The site considered here, on a DNA-binding transcriptional regulator of the ArsR family, poses a problem of mixed chemistry. Its helices present leucines and aromatic rings among charged and polar side chains, so a partner must cover nonpolar surface without leaving charges stripped of water and unpaired. The starting design is a 64-residue minibinder with two helices. Every structure and binding outcome described below is a computational prediction, and none has been measured.

Target sequence: MVELSVTSLDSVFHALSDATRRAILRDVSREARTVGQIAEPYNMSLAAVSKHLQVLERADLIRREKKGNFRMVQLNADSLRAAQEWLAYYETFWTGQLDALQNYLETAETPGEDVRNGNSGTGTEEE

Starting binder sequence: QSLPERLFAAHESLYEDLARERGEPVDLNNPRDLIRMFREGYRELMEFIRELIDNRDRRRRGRQ

Predicted complex (target, then binder):
Amino acid sequence: MVELSVTSLDSVFHALSDATRRAILRDVSREARTVGQIAEPYNMSLAAVSKHLQVLERADLIRREKKGNFRMVQLNADSLRAAQEWLAYYETFWTGQLDALQNYLETAETPGEDVRNGNSGTGTEEE
Amino acid sequence: QSLPERLFAAHESLYEDLARERGEPVDLNNPRDLIRMFREGYRELMEFIRELIDNRDRRRRGRQ
């Protein structure tokens, strides 16, 4: 069991499960922003934005950083690269499993019973 | 359950939401639709993360 690895990916999936959080990540990926700048396009209170940012920060996808009297939010690229590597690793595994399942579904539906012209009767289960 | 099946089951609603956002609704009772939803959703997440990293890398070069 790879519970530690699954737990990390679970945190990323949870953080990415909300469309607003995905939009926030895209915004801060282009430019570090204050919390007020993040909130403006969504017409959200600063408190509501801060709750989204807590989820993103807990998943280690952003950092908060003081620049003088300003508090900036920016992307945590190192954690995102780690997540990218995790997803790429599991994609190779998933591809094989999904290919096998798809092939099973195709062979389980072999056309031997589907022909209306009728070499063999109907109602026969095969395999 | 295999690890991939556990990941799929735990995050099915996310994959369904992503498919809906693409305008490609999924019949949850059709196994072929579920396979497609997972492949495309997983790929979409990988591409999203890559986009974030690429954006950040371009911004850092522009600030040199």

Each step mutates the working design, the best binder found up to that point. Mutated residues always belong to the binder.

When Glu51 to Asp and Asn55 to Tyr are introduced into the starting design, predicted binding weakens. In the second helix, the shorter aspartate loses the salt bridge to target Arg26, and the tyrosine gives up a hydrogen bond to target Ser29. Either loss could be responsible.

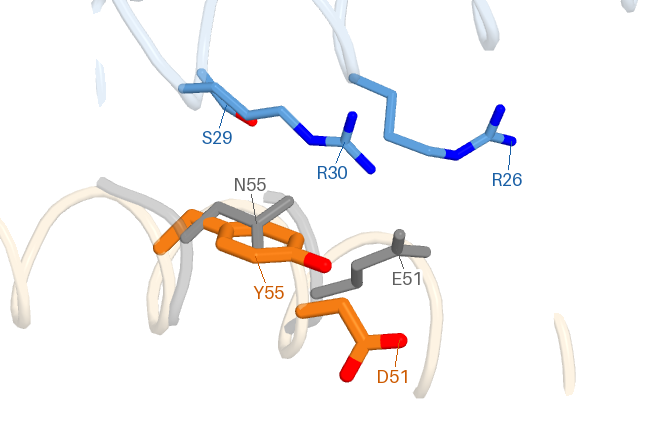
Glu51 to Asp and Asn55 to Tyr near target Arg26, Ser29 and Arg30, with old side chains gray, new ones orange and target residues blue. Each close-up shows one of several predicted models, with close polar atoms joined by dashes; the text counts only contacts that most of the models share.

Carrying Leu3 to Tyr, Arg39 to Lys and Leu52 to Tyr, the modelled complex appears far less stable. Residue 3 moves from target Val6 to Trp94, and the lysine keeps the salt bridge to target Asp99 but loses the hydrogen bond to Gln102. Leu52 lies among target Leu25, Leu75 and Leu80; its replacement hydrogen bonds to Arg26 but leaves Leu75, perhaps fitting this aliphatic pocket poorly.

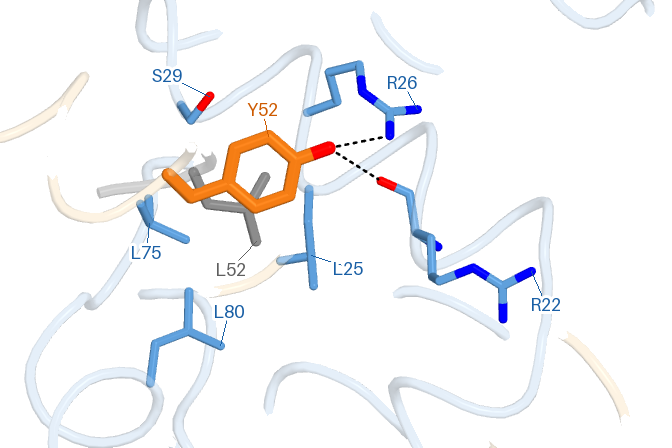
Leu52 to Tyr among target Leu25, Arg26, Leu75 and Leu80.

With Arg56 to Gly, computed binding holds steady, and the mutation is not kept. Contact with target Ala77 disappears, but so does a close approach to the like charge of target Arg63, and the effects may cancel.

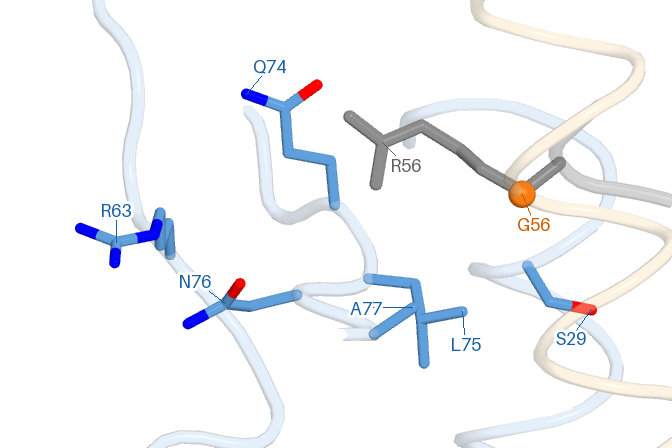
Arg56 to Gly near target Arg63, Leu75 and Ala77.

In the variant with Phe8 to Tyr and Tyr42 to Ser, the binder's predicted hold is essentially unchanged. Phe8 had only grazed target Trp94, but Tyr42 had lain against target Leu87, Glu91 and Trp94 and hydrogen bonded to the Leu87 backbone. New contacts from the first helix to target Asp10 and Phe13 may offset the missing ring.

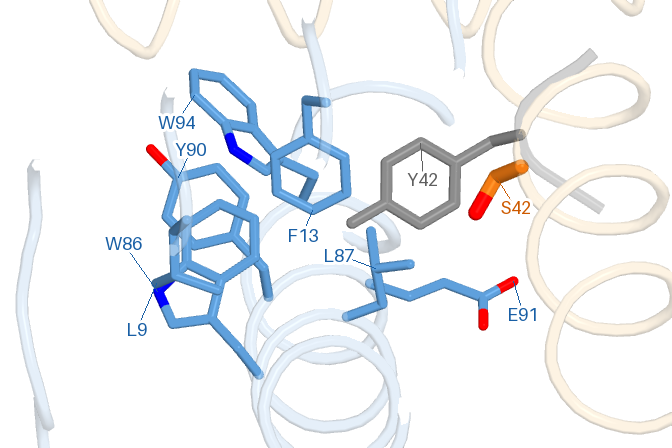
Tyr42 to Ser near target Leu87, Glu91 and Trp94.

Leu14 to Gln with Ile49 to Tyr is expected to weaken binding greatly. The polar glutamine loses the leucine's contacts with target Phe13 and Ser17. The tyrosine retains target Leu80 and Gln84 and also reaches Leu16, Ala83 and Leu87, but its bulk and hydroxyl may be costly in this largely nonpolar groove.

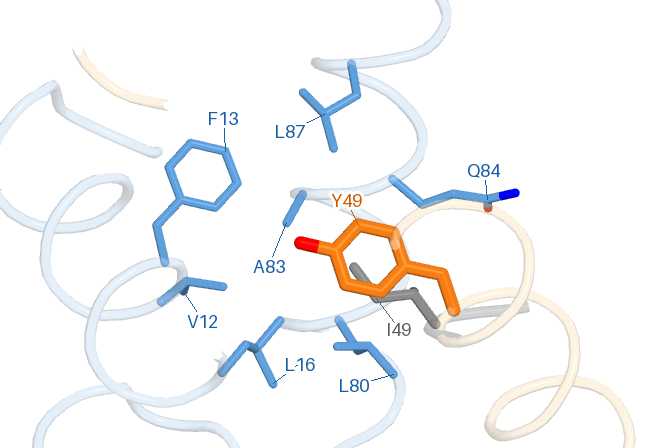
Ile49 to Tyr among target Leu16, Leu80, Ala83, Gln84 and Leu87.

When Ile35 to Met and Arg50 to Gln are introduced, predicted binding weakens. Methionine meets the same target residues as isoleucine, Leu98, Leu101 and Gln102, and the glutamine gains a hydrogen bond to target Gln84. The contacts do not explain the decline.

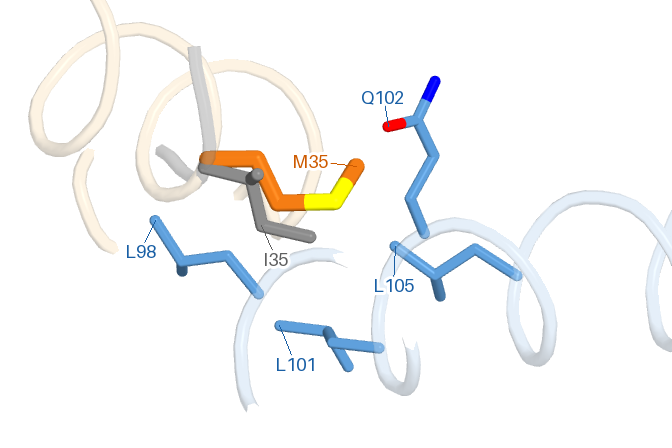
Ile35 to Met beside target Leu98, Leu101 and Gln102.

Carrying Leu3 to Ser and Leu18 to Glu, the modelled complex appears less stable. The serine loses contact with target Val6, and the glutamate forms no lasting pair with target Arg22, which Leu18 had brushed. Two nonpolar side chains thus leave the first helix with little apparent return.

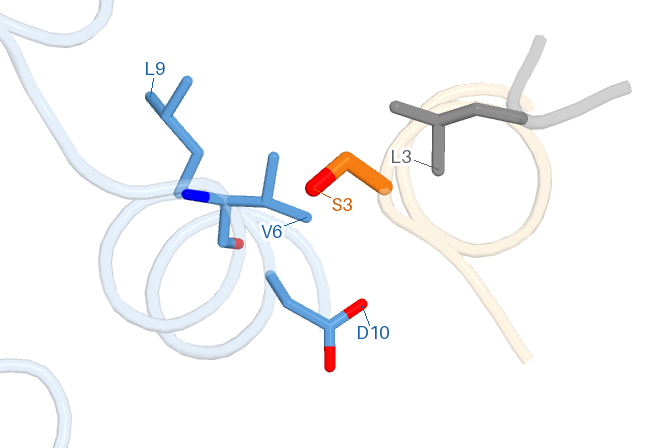
Leu3 to Ser near target Val6, Leu9 and Asp10, with the old binder laid onto the new pose.

With Arg32 to Gly, computed binding stays level. The salt bridge to target Glu109 gives way to a glancing contact with target Leu105. The ion pair probably contributes little, as is common where water competes for both charges.

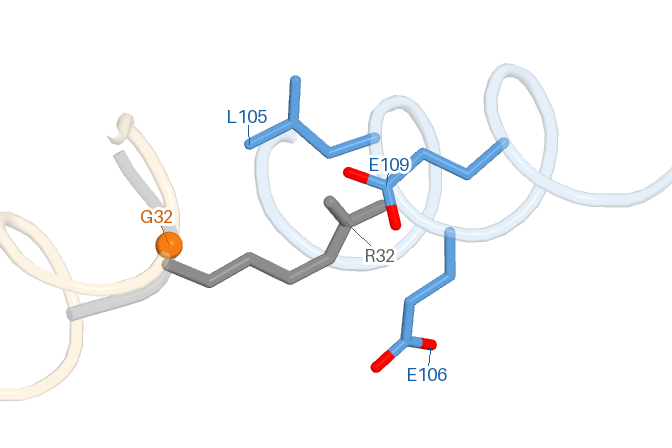
Arg32 to Gly near target Leu105, Glu106 and Glu109.

In the variant with Arg6 to Trp, Arg32 to Asn and Leu52 to Tyr, the predicted hold is far weaker. The binder cannot be placed reliably, so no new contacts can be read. Tyr52 has now featured in two large declines, which casts suspicion on it without isolating it.

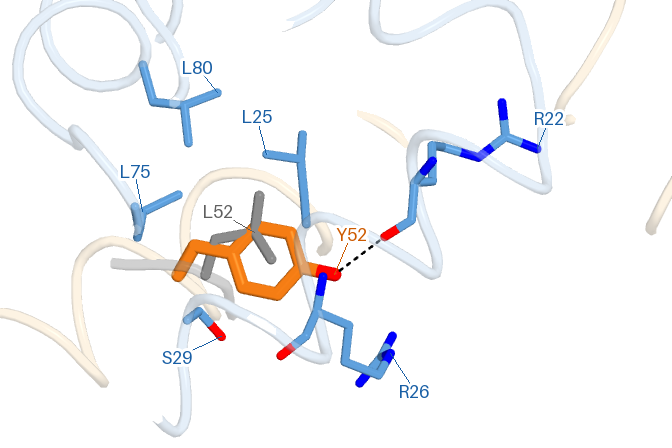
Leu52 to Tyr with target Leu25, Arg26, Leu75 and Leu80.

Phe8 to Tyr with Glu21 to Ile is expected to leave binding about the same. Residue 21 exchanges a salt bridge to target Arg22 for packing against target Leu16 and Ser17, plausibly an even trade, while Tyr8 finds no stable partner. The starting sequence remains the working design.

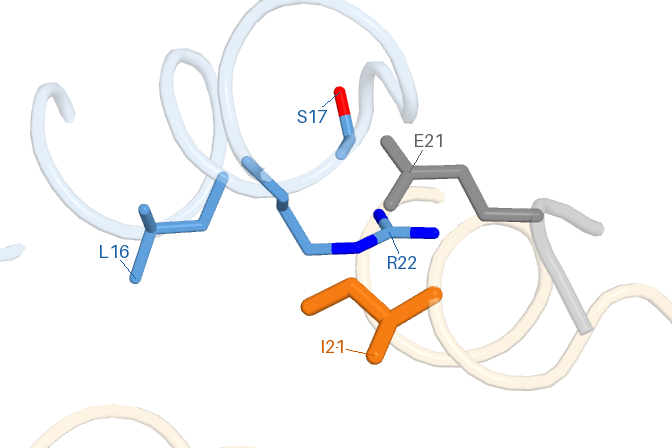
Glu21 to Ile near target Leu16, Ser17 and Arg22, with the old binder laid onto the new pose.

When Arg6 to Ala and Arg32 to Tyr are introduced, predicted binding improves, and both enter the working design. Arg6 had only skimmed target Val6, whereas alanine sits against target Asp10, Phe13 and His14. Its small size may let the first helix settle differently, since binder Leu3 and Ala10 now meet target Phe13 as binder His11 leaves it. Tyr32 replaces the salt bridge to target Glu109 with packing against target Leu105 and Glu106 and a hydrogen bond to the Leu105 backbone. Neither mutation can be credited alone.

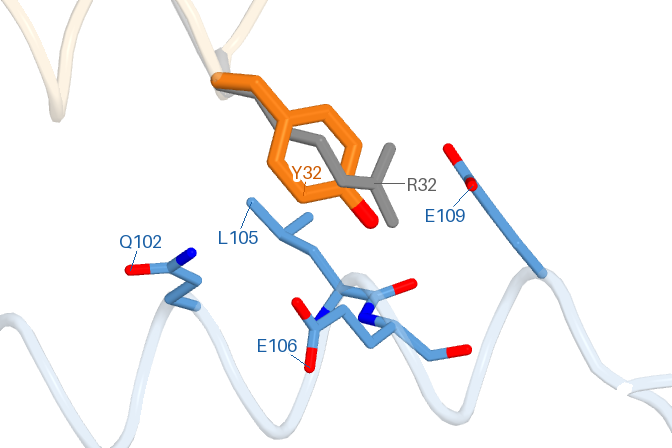
Arg32 to Tyr beside target Leu105, Glu106 and Glu109.

Carrying Ala6 to Leu and Ser13 to Ala, the modelled complex appears less stable than the new working design. Leucine keeps target Asp10 but loses Phe13 and His14, while removing the serine hydroxyl eliminates hydrogen bonds to target Arg22 and the Ser17 backbone. Either change could unseat the first helix.

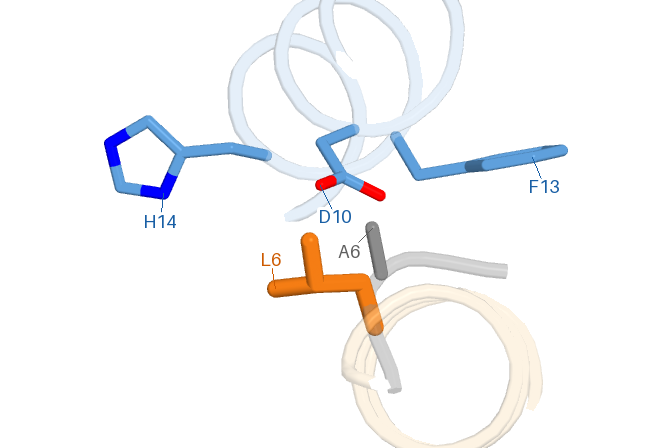
Ala6 to Leu beside target Asp10, Phe13 and His14.

With Met46 to Leu, Phe48 to Gln and Arg56 to Asn, computed binding holds steady, and none is kept. The phenylalanine's packing against target Leu16, Arg22, Leu25 and Arg26 is almost entirely lost. Compensation may come from Leu46, which adds contact with target Gln84, and Asn56, whose backbone hydrogen bonds to that of target Ser29.

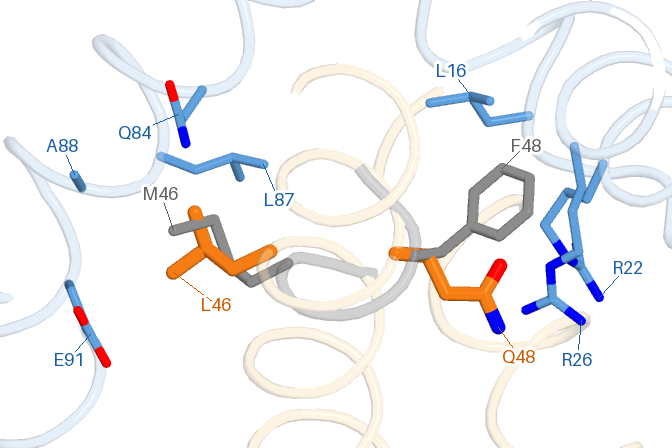
Met46 to Leu and Phe48 to Gln near target Leu16, Arg22, Gln84 and Leu87.

In the Asn30 to Asp variant, the predicted hold is stronger, and the mutation is carried forward. This loop position has no persistent target contact before or after, so contacts do not explain the gain. Aspartate often stabilizes the amino end of a helix, and may do so here for the second helix.

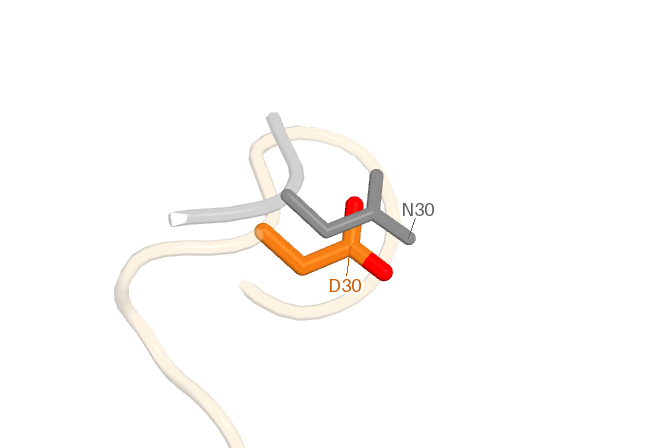
Asn30 to Asp, with no target residue close enough to be drawn.

Met46 to Leu with Arg56 to Ser is expected to weaken binding. Leucine preserves contact with target Gln84 and Leu87, but serine loses the arginine's hydrogen bond to the target Leu75 backbone. That loss may matter: the tolerated glycine replaced an arginine not yet making this bond, and the tolerated asparagine came with another backbone bond.

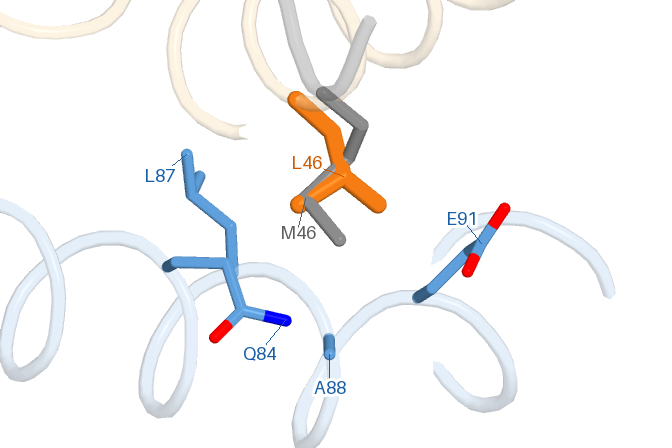
Met46 to Leu beside target Gln84, Leu87, Ala88 and Glu91.

When Gln1 to Pro, Glu12 to Arg and Gly62 to Ala are introduced, predicted binding improves, and all three join the working design. Proline rests against target His14, to which glutamine had hydrogen bonded. The other two positions make no lasting target contact, so any contribution is probably indirect; alanine, for example, favors a helix more than glycine does.

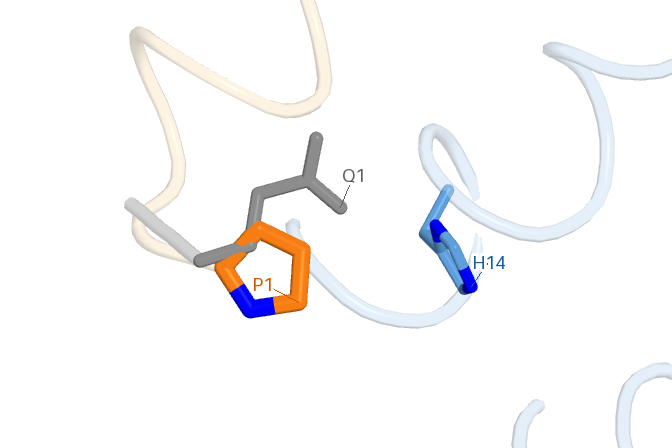
Gln1 to Pro beside target His14.

Carrying Pro1 to His, Ile49 to Met and Asn55 to Tyr, the modelled complex appears as stable as the working design, which is retained. Histidine hydrogen bonds to target His14, flexible methionine adds target Ala83 to the isoleucine's contacts, and tyrosine again loses the bond to target Ser29. This tolerance of Tyr55 hints that Asp51 mattered in the first step, although compensation here is possible.

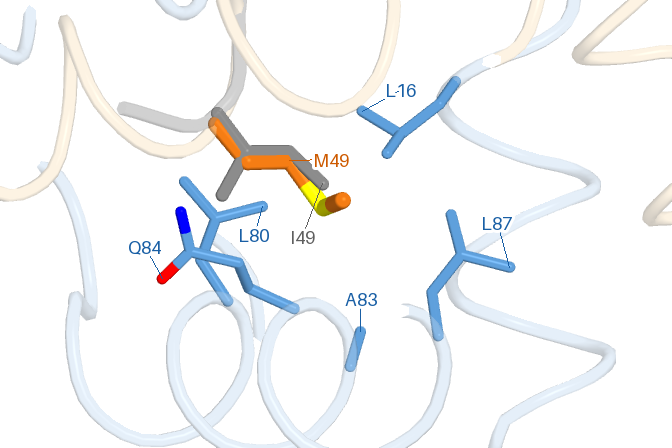
Ile49 to Met among target Leu16, Leu80, Ala83 and Gln84.

With Pro4 to Met and Ile53 to Leu, computed binding is about the same, and neither is adopted. Position 4 has no steady partner in either form. Leucine keeps target Leu80 and Arg81 and adds Ala77, suggesting that either aliphatic shape fits.

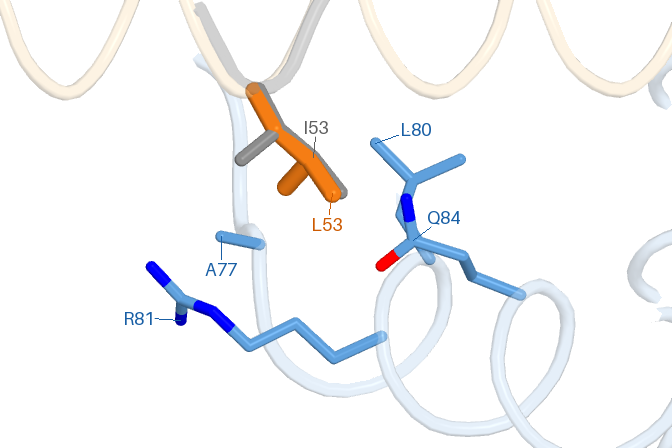
Ile53 to Leu near target Ala77, Leu80 and Arg81.

In the variant with Leu14 to Asp and Phe48 to Tyr, the predicted hold is far weaker. Aspartate forms a salt bridge with target Arg22, and tyrosine hydrogen bonds to that residue's backbone while losing target Leu16 and Leu25. Because Gln48 shed those contacts without a net penalty, lost packing alone is an unlikely cause. Aspartate's poor helix propensity or the cost of burying new polar groups may contribute.

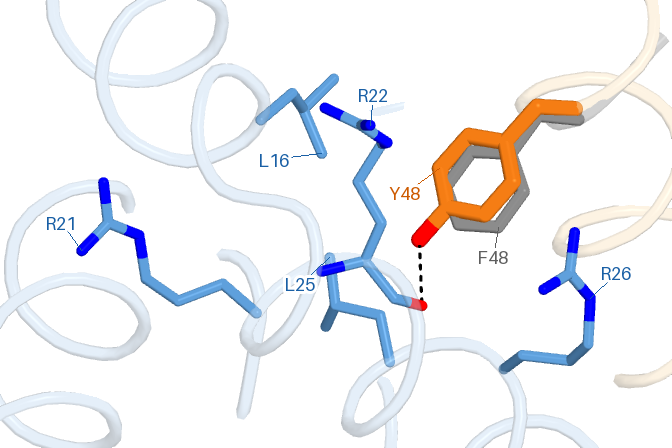
Phe48 to Tyr near target Leu16, Arg22, Leu25 and Arg26.

The best design overall carries Gln1 to Pro, Arg6 to Ala, Glu12 to Arg, Asn30 to Asp, Arg32 to Tyr and Gly62 to Ala. It is predicted to bind far better than the start, with a confidently modelled interface.

Final binder sequence: PSLPEALFAAHRSLYEDLARERGEPVDLNDPYDLIRMFREGYRELMEFIRELIDNRDRRRRARQ

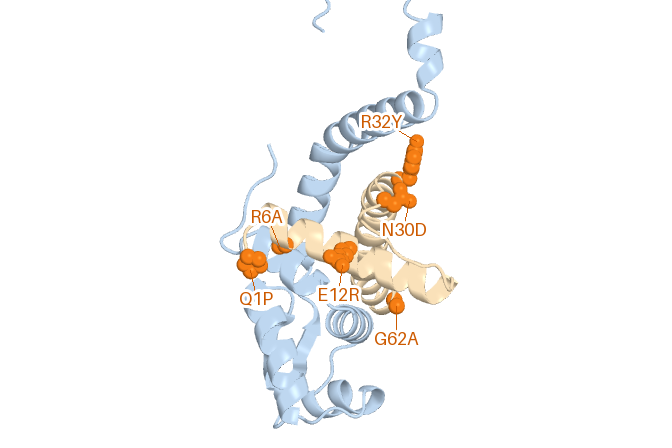
The whole final complex, with the target pale blue, the binder pale orange and side chains that differ from the start as orange spheres.

The predictions favor a binder whose second helix lays a nonpolar face along the target's leucines. Binder Ile35 and Phe38 cover the region of target Trp94, Leu98 and Leu101, while binder Leu45, Ile49, Leu52 and Ile53 cover target Leu16, Leu25, Leu75, Leu80 and Leu87. Alongside them, binder Arg39, Glu51 and Asp57 pair with target Asp99, Arg26 and Arg81, respectively, and binder Arg56 bonds to the target backbone. The binder's Tyr42 and Phe48 make broad contacts, yet each can be replaced in some combinations.

On the first helix, the predictions favor small side chains at positions 6 and 10 against target Phe13, with leucines at 3, 7 and 14 and a hydrogen-bonding serine at 13. Elsewhere, tyrosine at 32 and the trio of Pro1, Arg12 and Ala62 accompany gains, while Asp30 in the binder's loop gives the only gain traced to a single mutation. The predictions disfavor tyrosine at 49 or 52, bulk at 6, polar replacements for Leu3 or Leu14, and a shortened acid at 51, although each warning rests on mutations made in combination.